Side-chain swaps in a minibinder for a YfiR family protein

The starting design was an 88-residue minibinder modelled against a YfiR family protein from Aestuariicella, possibly a single domain of it.

Target: MQLNQLKSAFVLNIAKFVRWPDAQLQQRGDQLNLCYYQEDVLGAADDMIRGREVGGRRLQLERIGTPEGLSACDILLLSEAGAERMIKAPLVSRTTPVLVIADMTDHKSTGKVYPGVHVALVRRGNRIGFEINLTAANQAGLKFSSRLLQLARIVGEET

Starting binder: MSNEEYNKILAEMLLYLIEGAAKDIEELERKLEEEPLSEEERKETVEDIIEAIQDYLNAGKMLKLLFEEGGGGEEEEVEWSDDARRRR

This is the structural model for those sequences.
């Protein structure tokens, strides 16, 4: 399986195990909106997930060019560079229930925990895995199935 | 309509996670056998092996559930991250 196809599979499967607040989804009809912001993180491999159902909703892929358009998003895919830029210029508030997923699989990745990122796709040994910042996700009102949490490394927690 | 395709993508991810954990275990075992590790490095390597074993078992358990019912047990007993009064 090619790397971007693998990333697409991770994104789809992760989304299956996330619950958004009802208020977030009431305006979506039968859709769940996955957004790219200025970068095409998955490229053509997003064909694997376009139109797939997640929790009874059809996954709609959108390319967003301005921060104002992000209000329509339920999932936001970023590169690591995009996540780094969010440190200085946040795209969404930390309490907004948009699931922020960052692709941190580049060989030169810093391994850093980025504020505002809820899920990071990372290299783990010789394979791709993922990390969940549970504290950040809770601040955004996003809930994760315990089954998904068992597959992830939990990061970013403070007492 | 496409439950079989949906389950196939999940199964492929789980098999990938299982395979990755197995490879990590092999490499870490080789490191313990072949490298002149400090005591601290040795301890860290053993801890990494244990973590990889846990990853293997967790992905395997979910894969088993997927094959037994074709659908992960219906979510009826799954806890969500906010239910247990965990760290807030």
């Amino acid at each position: 399986m090619q790397l971007n196809q693998l990333k697409s599979a991770f994104v789809l499967n992760i989304a299956k195990f996330v619950r958004w607040p009802d208020a977030q989804l009431q305006q979506r009809g039968d859709q769940l909106n996955l957004c790219y912001y200025q970068e095409d993180v998955l490229g053509a491999a997003d064909d694997m997930i376009r139109g797939r159902e997640v929790g009874g909703r059809r996954l709609q892929l959108e390319r967003i060019g301005t921060p104002e358009g992000l209000s329509a998003c339920d999932i936001l895919l970023l590169s690591e560079a995009g996540a780094e830029r969010m440190i200085k210029a946040p795209l969404v508030s930390r309490t907004t229930p948009v699931l922020v997923i960052a692709d941190m699989t580049d060989h030169k990745s810093t391994g850093k925990v980025y504020p505002g990122v809820h899920v990071a796709l990372v290299r783990r040994g010789n394979r791709i895995g993922f990390e969940i910042n549970l504290t950040a996700a809770n601040q955004a009102g996003l809930k994760f199935s315990s089954r998904l949490l068992q597959l992830a490394r939990i990061v970013g927690e403070e007492t | 309509m496409s439950n079989e395709e949906y389950n196939k993508i999940l199964a492929e991810m789980l098999l990938y996670l299982i395979e990755g954990a197995a490879k990590d275990i092999e490499e870490l075992e080789r490191k313990l056998e072949e490298e002149p590790l400090s005591e601290e490095e040795r301890k860290e390597t053993v801890e990494d092996i244990i973590e990889a074993i846990q990853d293997y078992l967790n992905a395997g358990k979910m894969l088993k559930l997927l094959f037994e019912e074709g659908g992960g047990g219906e979510e009826e007993e799954v806890e969500w991250s906010d239910d247990a009064r965990r760290r807030r």

The binder's first helix lay across the target's Leu6, Phe10 and Asn13 and reached its Asn126 loop. The second helix met target Arg124, Gln150 and Leu151, and the binder's tail ran alongside target Lys143 to Ser146. All structures and outcomes were computed rather than measured, with each change in predicted binding reflecting how a structure model rated that variant's interface.

The first candidate swapped arginine 87 to glutamine, and the calculation was indifferent. Neither side chain kept a steady contact with the target from this spot near the tail's end. The starting design remained the running best.

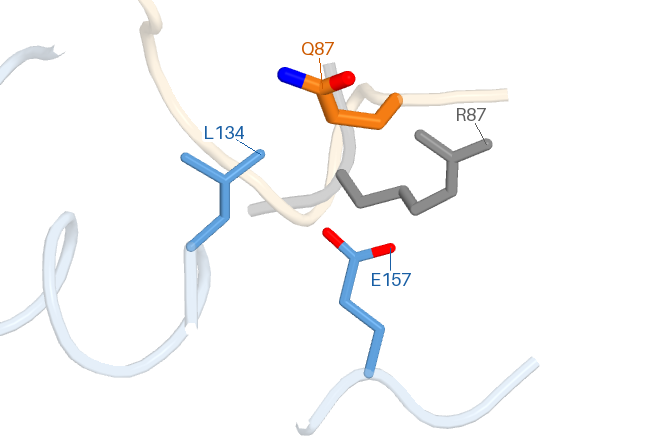
Arginine 87 to glutamine near target Leu134 and Glu157, with the old side chain gray, the new one orange and target residues blue. Each close-up shows one of several predicted models, with close polar atoms joined by dashes; the text counts only contacts that most of the models share.

Aspartate 24 to tyrosine, in the first helix, was strongly disfavored and was dropped. The aspartate had hydrogen-bonded to the backbone of target Asn126, whereas the variant could not be placed reliably. A bulky ring may fit poorly where a short carboxylate meets a loop.

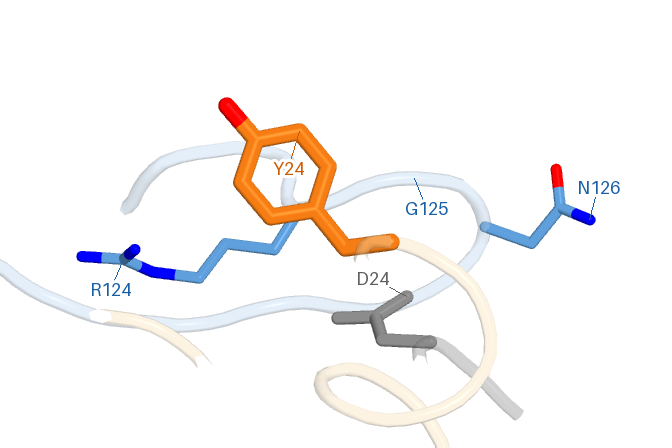
Aspartate 24 to tyrosine beside target Arg124, Gly125 and Asn126.

Tyrosine 16 to histidine, also in the first helix, was favored and became the running best. Both rings packed against target Leu6, Phe10, Arg127 and Ile128 and hydrogen-bonded to the Ile128 backbone. Elsewhere, binder Ile9, Lys23 and Asp24 gained packing against target Met48, Asn126 and Gly125, respectively. The smaller ring may have let the helix settle closer.

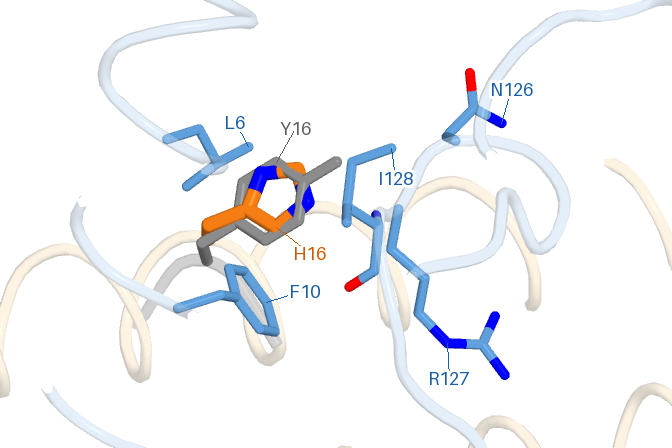
Tyrosine 16 to histidine among target Leu6, Phe10, Arg127 and Ile128.

The next candidate combined glutamate 5 to glutamine with aspartate 24 to tyrosine, and the calculation strongly disfavored it. In the running best, these first-helix acids formed salt bridges, Glu5 with target Arg52 and Asp24 with target Arg127. The variant had no dependable placement and was discarded. Tyr24 alone had done the same earlier, so the glutamine could not be judged.

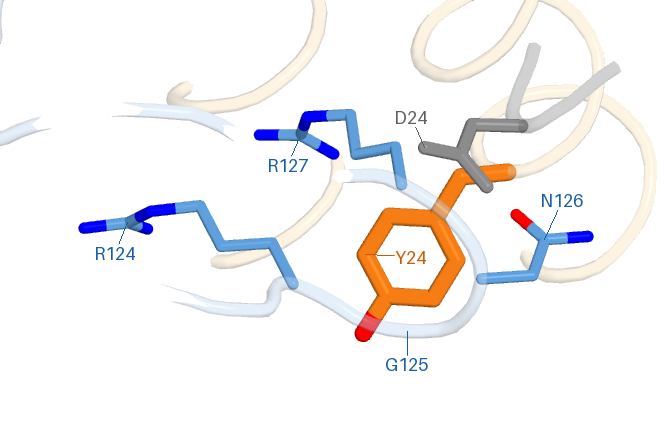
Aspartate 24 to tyrosine beside target Gly125, Asn126 and Arg127.

Glutamate 12 to arginine, paired with glutamate 51 to histidine, was disfavored and set aside. On the first helix, Glu12 had grazed target Met48, while Arg12 rested against Met1. On the second, His51 kept packing against target Arg153 and made a backbone hydrogen bond to it, but the salt bridge was gone. Removing acids near an arginine-rich surface may have hurt, though neither swap was isolated.

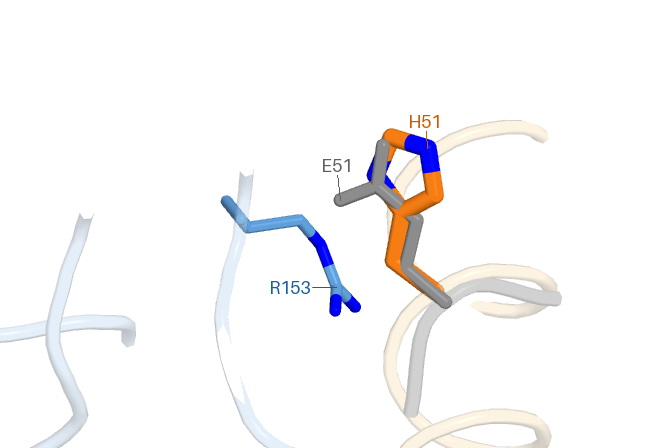
Glutamate 51 to histidine next to target Arg153.

Swapping lysine 23 to tyrosine and methionine 62 to valine together was disfavored, leaving the running best unchanged. Tyr23, on the first helix, leaned on target Asn126 as the lysine had. On the second helix, Met62 had spanned target Phe17, Arg147 and Leu151, but valine reached only Leu151. Binder Ile9, Glu27 and Asn58 also lost contacts. Valine's short reach was a plausible cause, although the tyrosine may have contributed.

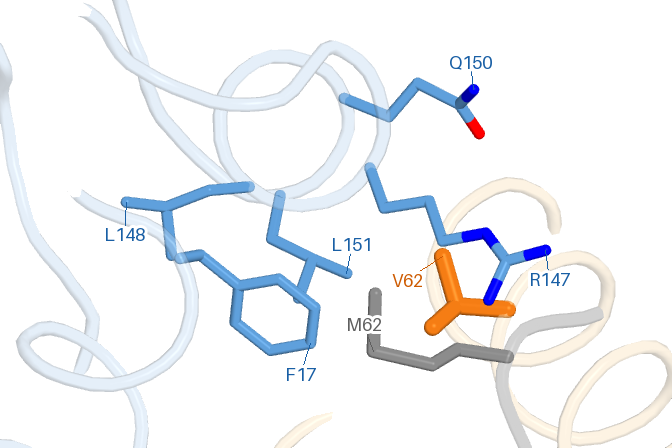
Methionine 62 to valine near target Phe17, Arg147 and Leu151.

Glutamate 51 to aspartate made no appreciable difference and was not kept. The shorter acid gave up the salt bridge to target Arg153 and only brushed Arg127, which suggested that the bridge was dispensable.

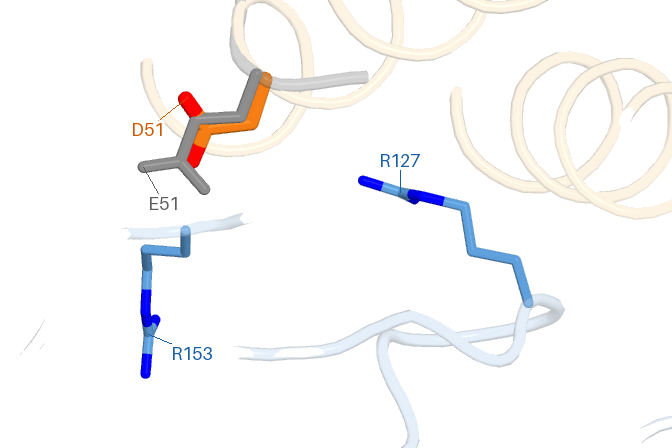
Glutamate 51 to aspartate with target Arg127 and Arg153.

For isoleucine 9 to tryptophan, in the first helix, the calculation showed no preference, so isoleucine stayed. The tryptophan retained packing on target Leu12 and Met48 and a backbone hydrogen bond to Asn13, while trading Ala9 for Met1. Binder Leu10 also gained contact with target Phe17. The site apparently had room for a larger hydrophobic group without rewarding it.

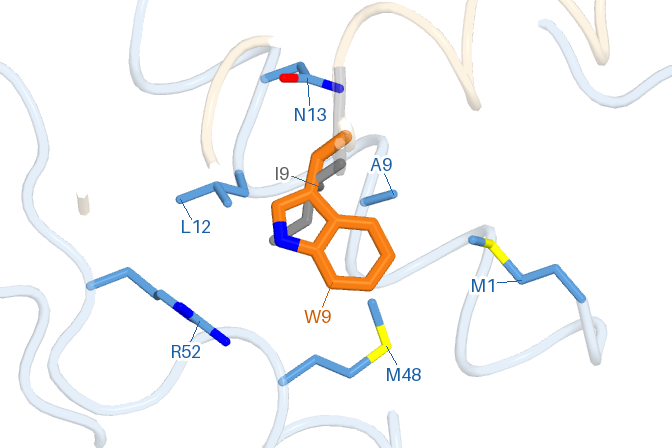
Isoleucine 9 to tryptophan among target Met1, Ala9, Leu12 and Met48.

Aspartate 82 to isoleucine was neither favored nor disfavored, and the aspartate was retained. By this stage the tail position only skimmed target Asn138 and Lys143 with either side chain. Binder Glu5 lost its packing on target Arg52, at no evident cost.

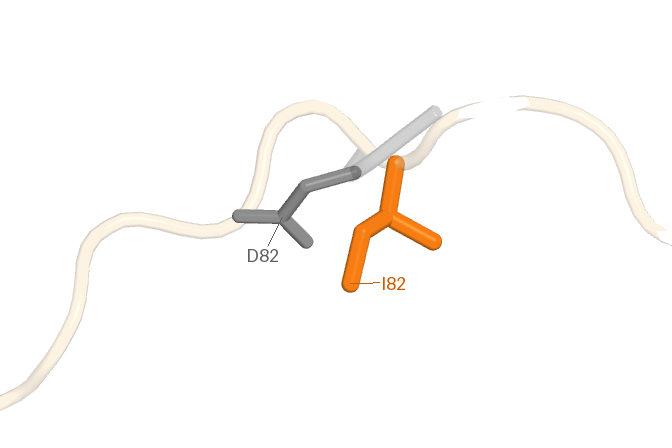
Aspartate 82 to isoleucine, with no target residue close enough to draw.

With tyrosine 6 to asparagine came a candidate that the calculation favored, and it became the running best. Early in the first helix, the tyrosine had packed against target Leu12 and Lys16. The asparagine instead hydrogen-bonded to the backbone of target Glu53. A small amide can pair with an exposed strand backbone, which may have suited this spot better than a ring.

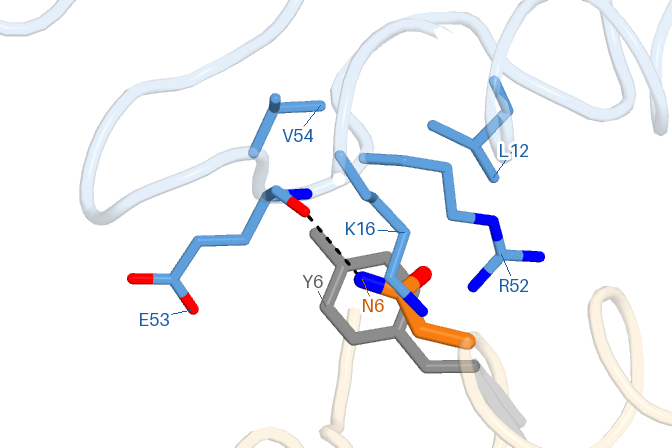
Tyrosine 6 to asparagine near target Leu12, Lys16 and Glu53.

Aspartate 55 to threonine and serine 81 to lysine were favored as a pair, and both were carried forward. On the second helix, Thr55 packed against target Arg127 in place of a salt bridge. In the tail, Ser81 had packed against target Phe144 and hydrogen-bonded to its backbone, whereas Lys81 lay only loosely near Leu134, Asn138, Phe144 and Leu149. Binder Glu51 also lost its bridge to target Arg153. These contacts did not explain the gain, and neither swap could be credited alone.

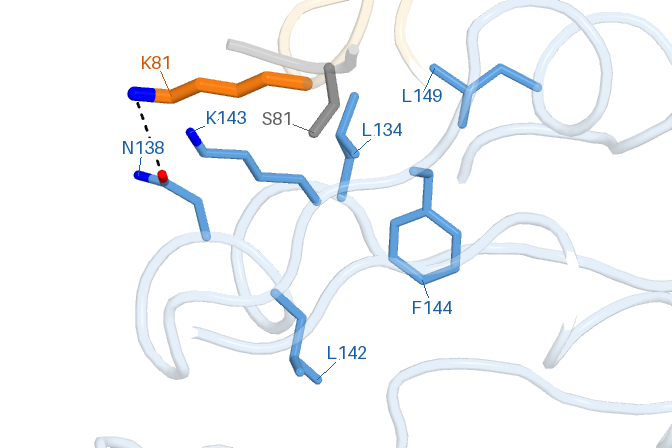
Serine 81 to lysine near target Leu134, Asn138, Phe144 and Leu149.

Leucine 17 to glutamate, in the first helix, was heavily disfavored and went no further. The leucine had nestled against target Phe10 and Leu151, while the glutamate made only glancing contact with Arg127 and Ile128. The binder shifted, and its Glu5, Asn6 and Ile9 lost contacts with target Arg52, Glu53 and Ala9, respectively. The cost of burying a charge in a hydrophobic patch probably drove the move.

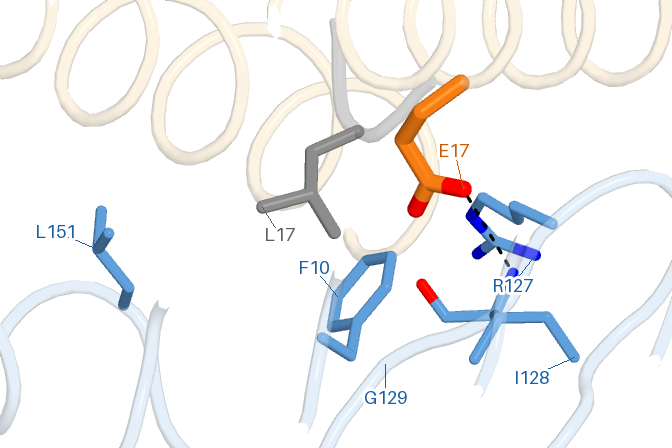
Leucine 17 to glutamate near target Phe10, Arg127, Ile128 and Leu151.

Leucine 10 to tyrosine left the calculation essentially unmoved and was not adopted. The ring kept this first-helix position's contact with target Asn13 and added Phe17, while binder Met62 exchanged target Phe17 for Gln150. Binder Glu5 regained its salt bridge to target Arg52. Contacts seemed to be redistributed with little net benefit.

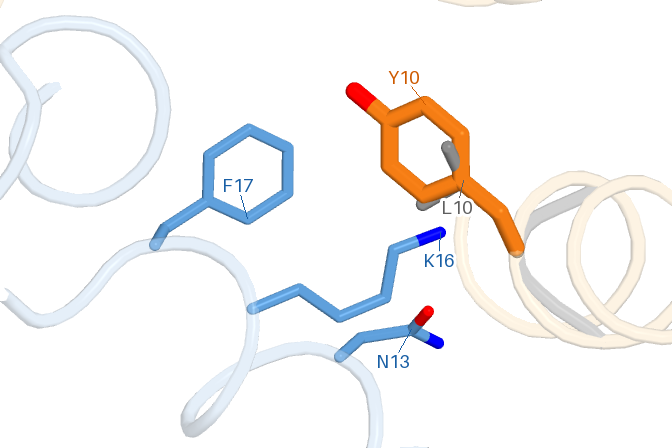
Leucine 10 to tyrosine beside target Asn13, Lys16 and Phe17.

A candidate carrying glycine 20 to leucine and tryptophan 80 to glutamate was strongly disfavored and abandoned. Gly20, on the first helix, had sat just at the edge of target Asn126 and Arg127, and Trp80, in the tail, had packed against target Lys143. The model found no convincing position for the variant. Leucine may have crowded the loop, or the tail may have needed its aromatic group; the two effects could not be separated.

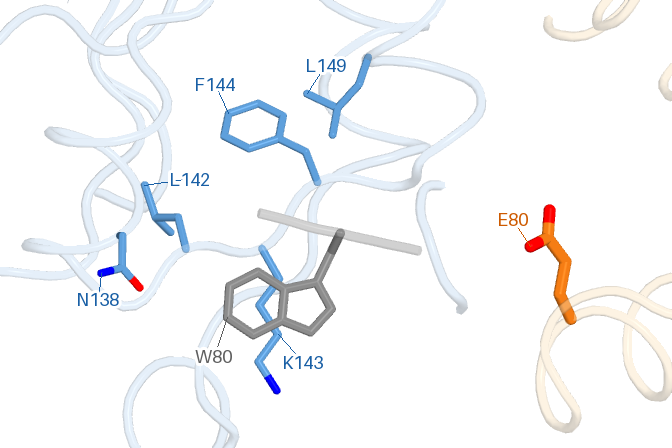
Tryptophan 80 to glutamate near target Leu142, Lys143 and Phe144, with the variant laid onto the earlier design's pose.

Aspartate 82 to isoleucine, tried on the newer running best, again came out neutral and was left out. The aspartate now only grazed target Leu134, and the isoleucine had no lasting contact, consistent with a peripheral position.

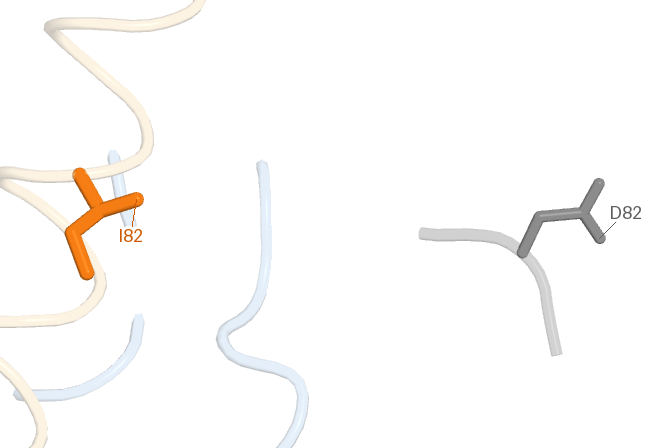
Aspartate 82 to isoleucine, with the old binder laid onto the new pose and no target residue close enough to draw.

The calculation disfavored histidine 16 to asparagine, so histidine stayed. The asparagine preserved the hydrogen bond to the target's Ile128 backbone and the contact with Leu6, but no longer packed against Phe10, Arg127 or Ile128. Binder Glu51 recovered its bridge to target Arg153 without making up the difference. Taken with the earlier tyrosine, this suggested that the site preferred a compact ring able both to pack and to hydrogen-bond.

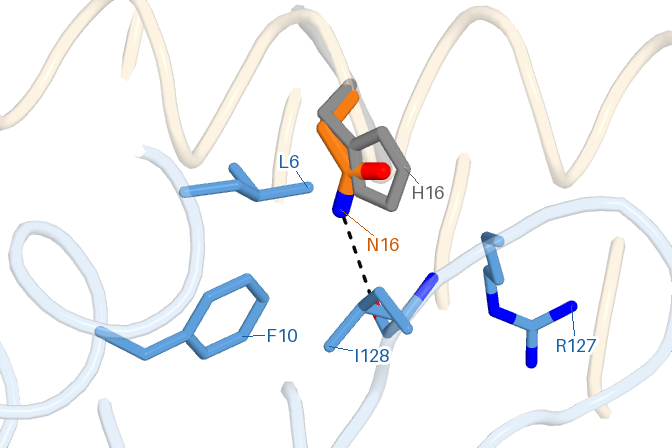
Histidine 16 to asparagine among target Leu6, Phe10, Arg127 and Ile128.

The best design overall carried tyrosine 6 to asparagine, tyrosine 16 to histidine, aspartate 55 to threonine and serine 81 to lysine. It was strongly favored over the start, and its interface was predicted with confidence.

Final binder: MSNEENNKILAEMLLHLIEGAAKDIEELERKLEEEPLSEEERKETVEDIIEAIQTYLNAGKMLKLLFEEGGGGEEEEVEWKDDARRRR

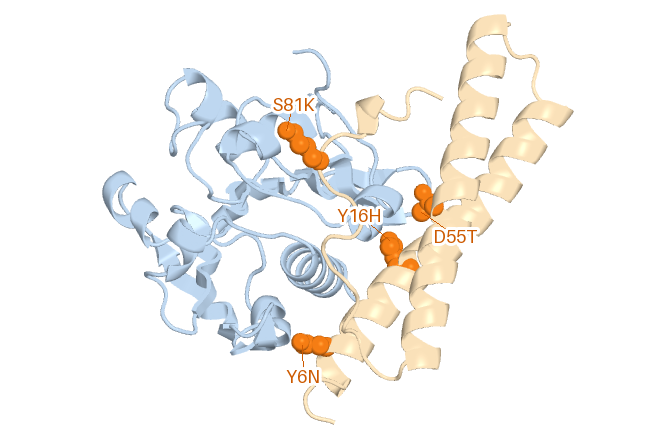
The final complex, with the target pale blue, the binder pale orange and the side chains that differ from the start as orange spheres.

For this target, the predictions favor an interface built around the binder's first helix. They favor hydrophobic Leu17 against target Phe10 and Leu151, His16 packing by Phe10 while bonding to the Ile128 backbone, Asp24 at the Asn126 loop and Arg127, and a small polar Asn6 by the Glu53 backbone. Binder positions 9 and 10 tolerated aliphatic or aromatic groups, and Met13 lay against target Phe10 and Asn13 but was never varied. Thr55 and Lys81 were favored only as a tested pair, while the swaps at 82 and 87 mattered little.

The predictions argue against a negative charge at binder position 17, a bulky ring at 24 and loss of the ring at 16. On the weaker evidence of paired swaps, they also favor keeping a long hydrophobic side chain at 62, glycine at 20 and tryptophan at 80.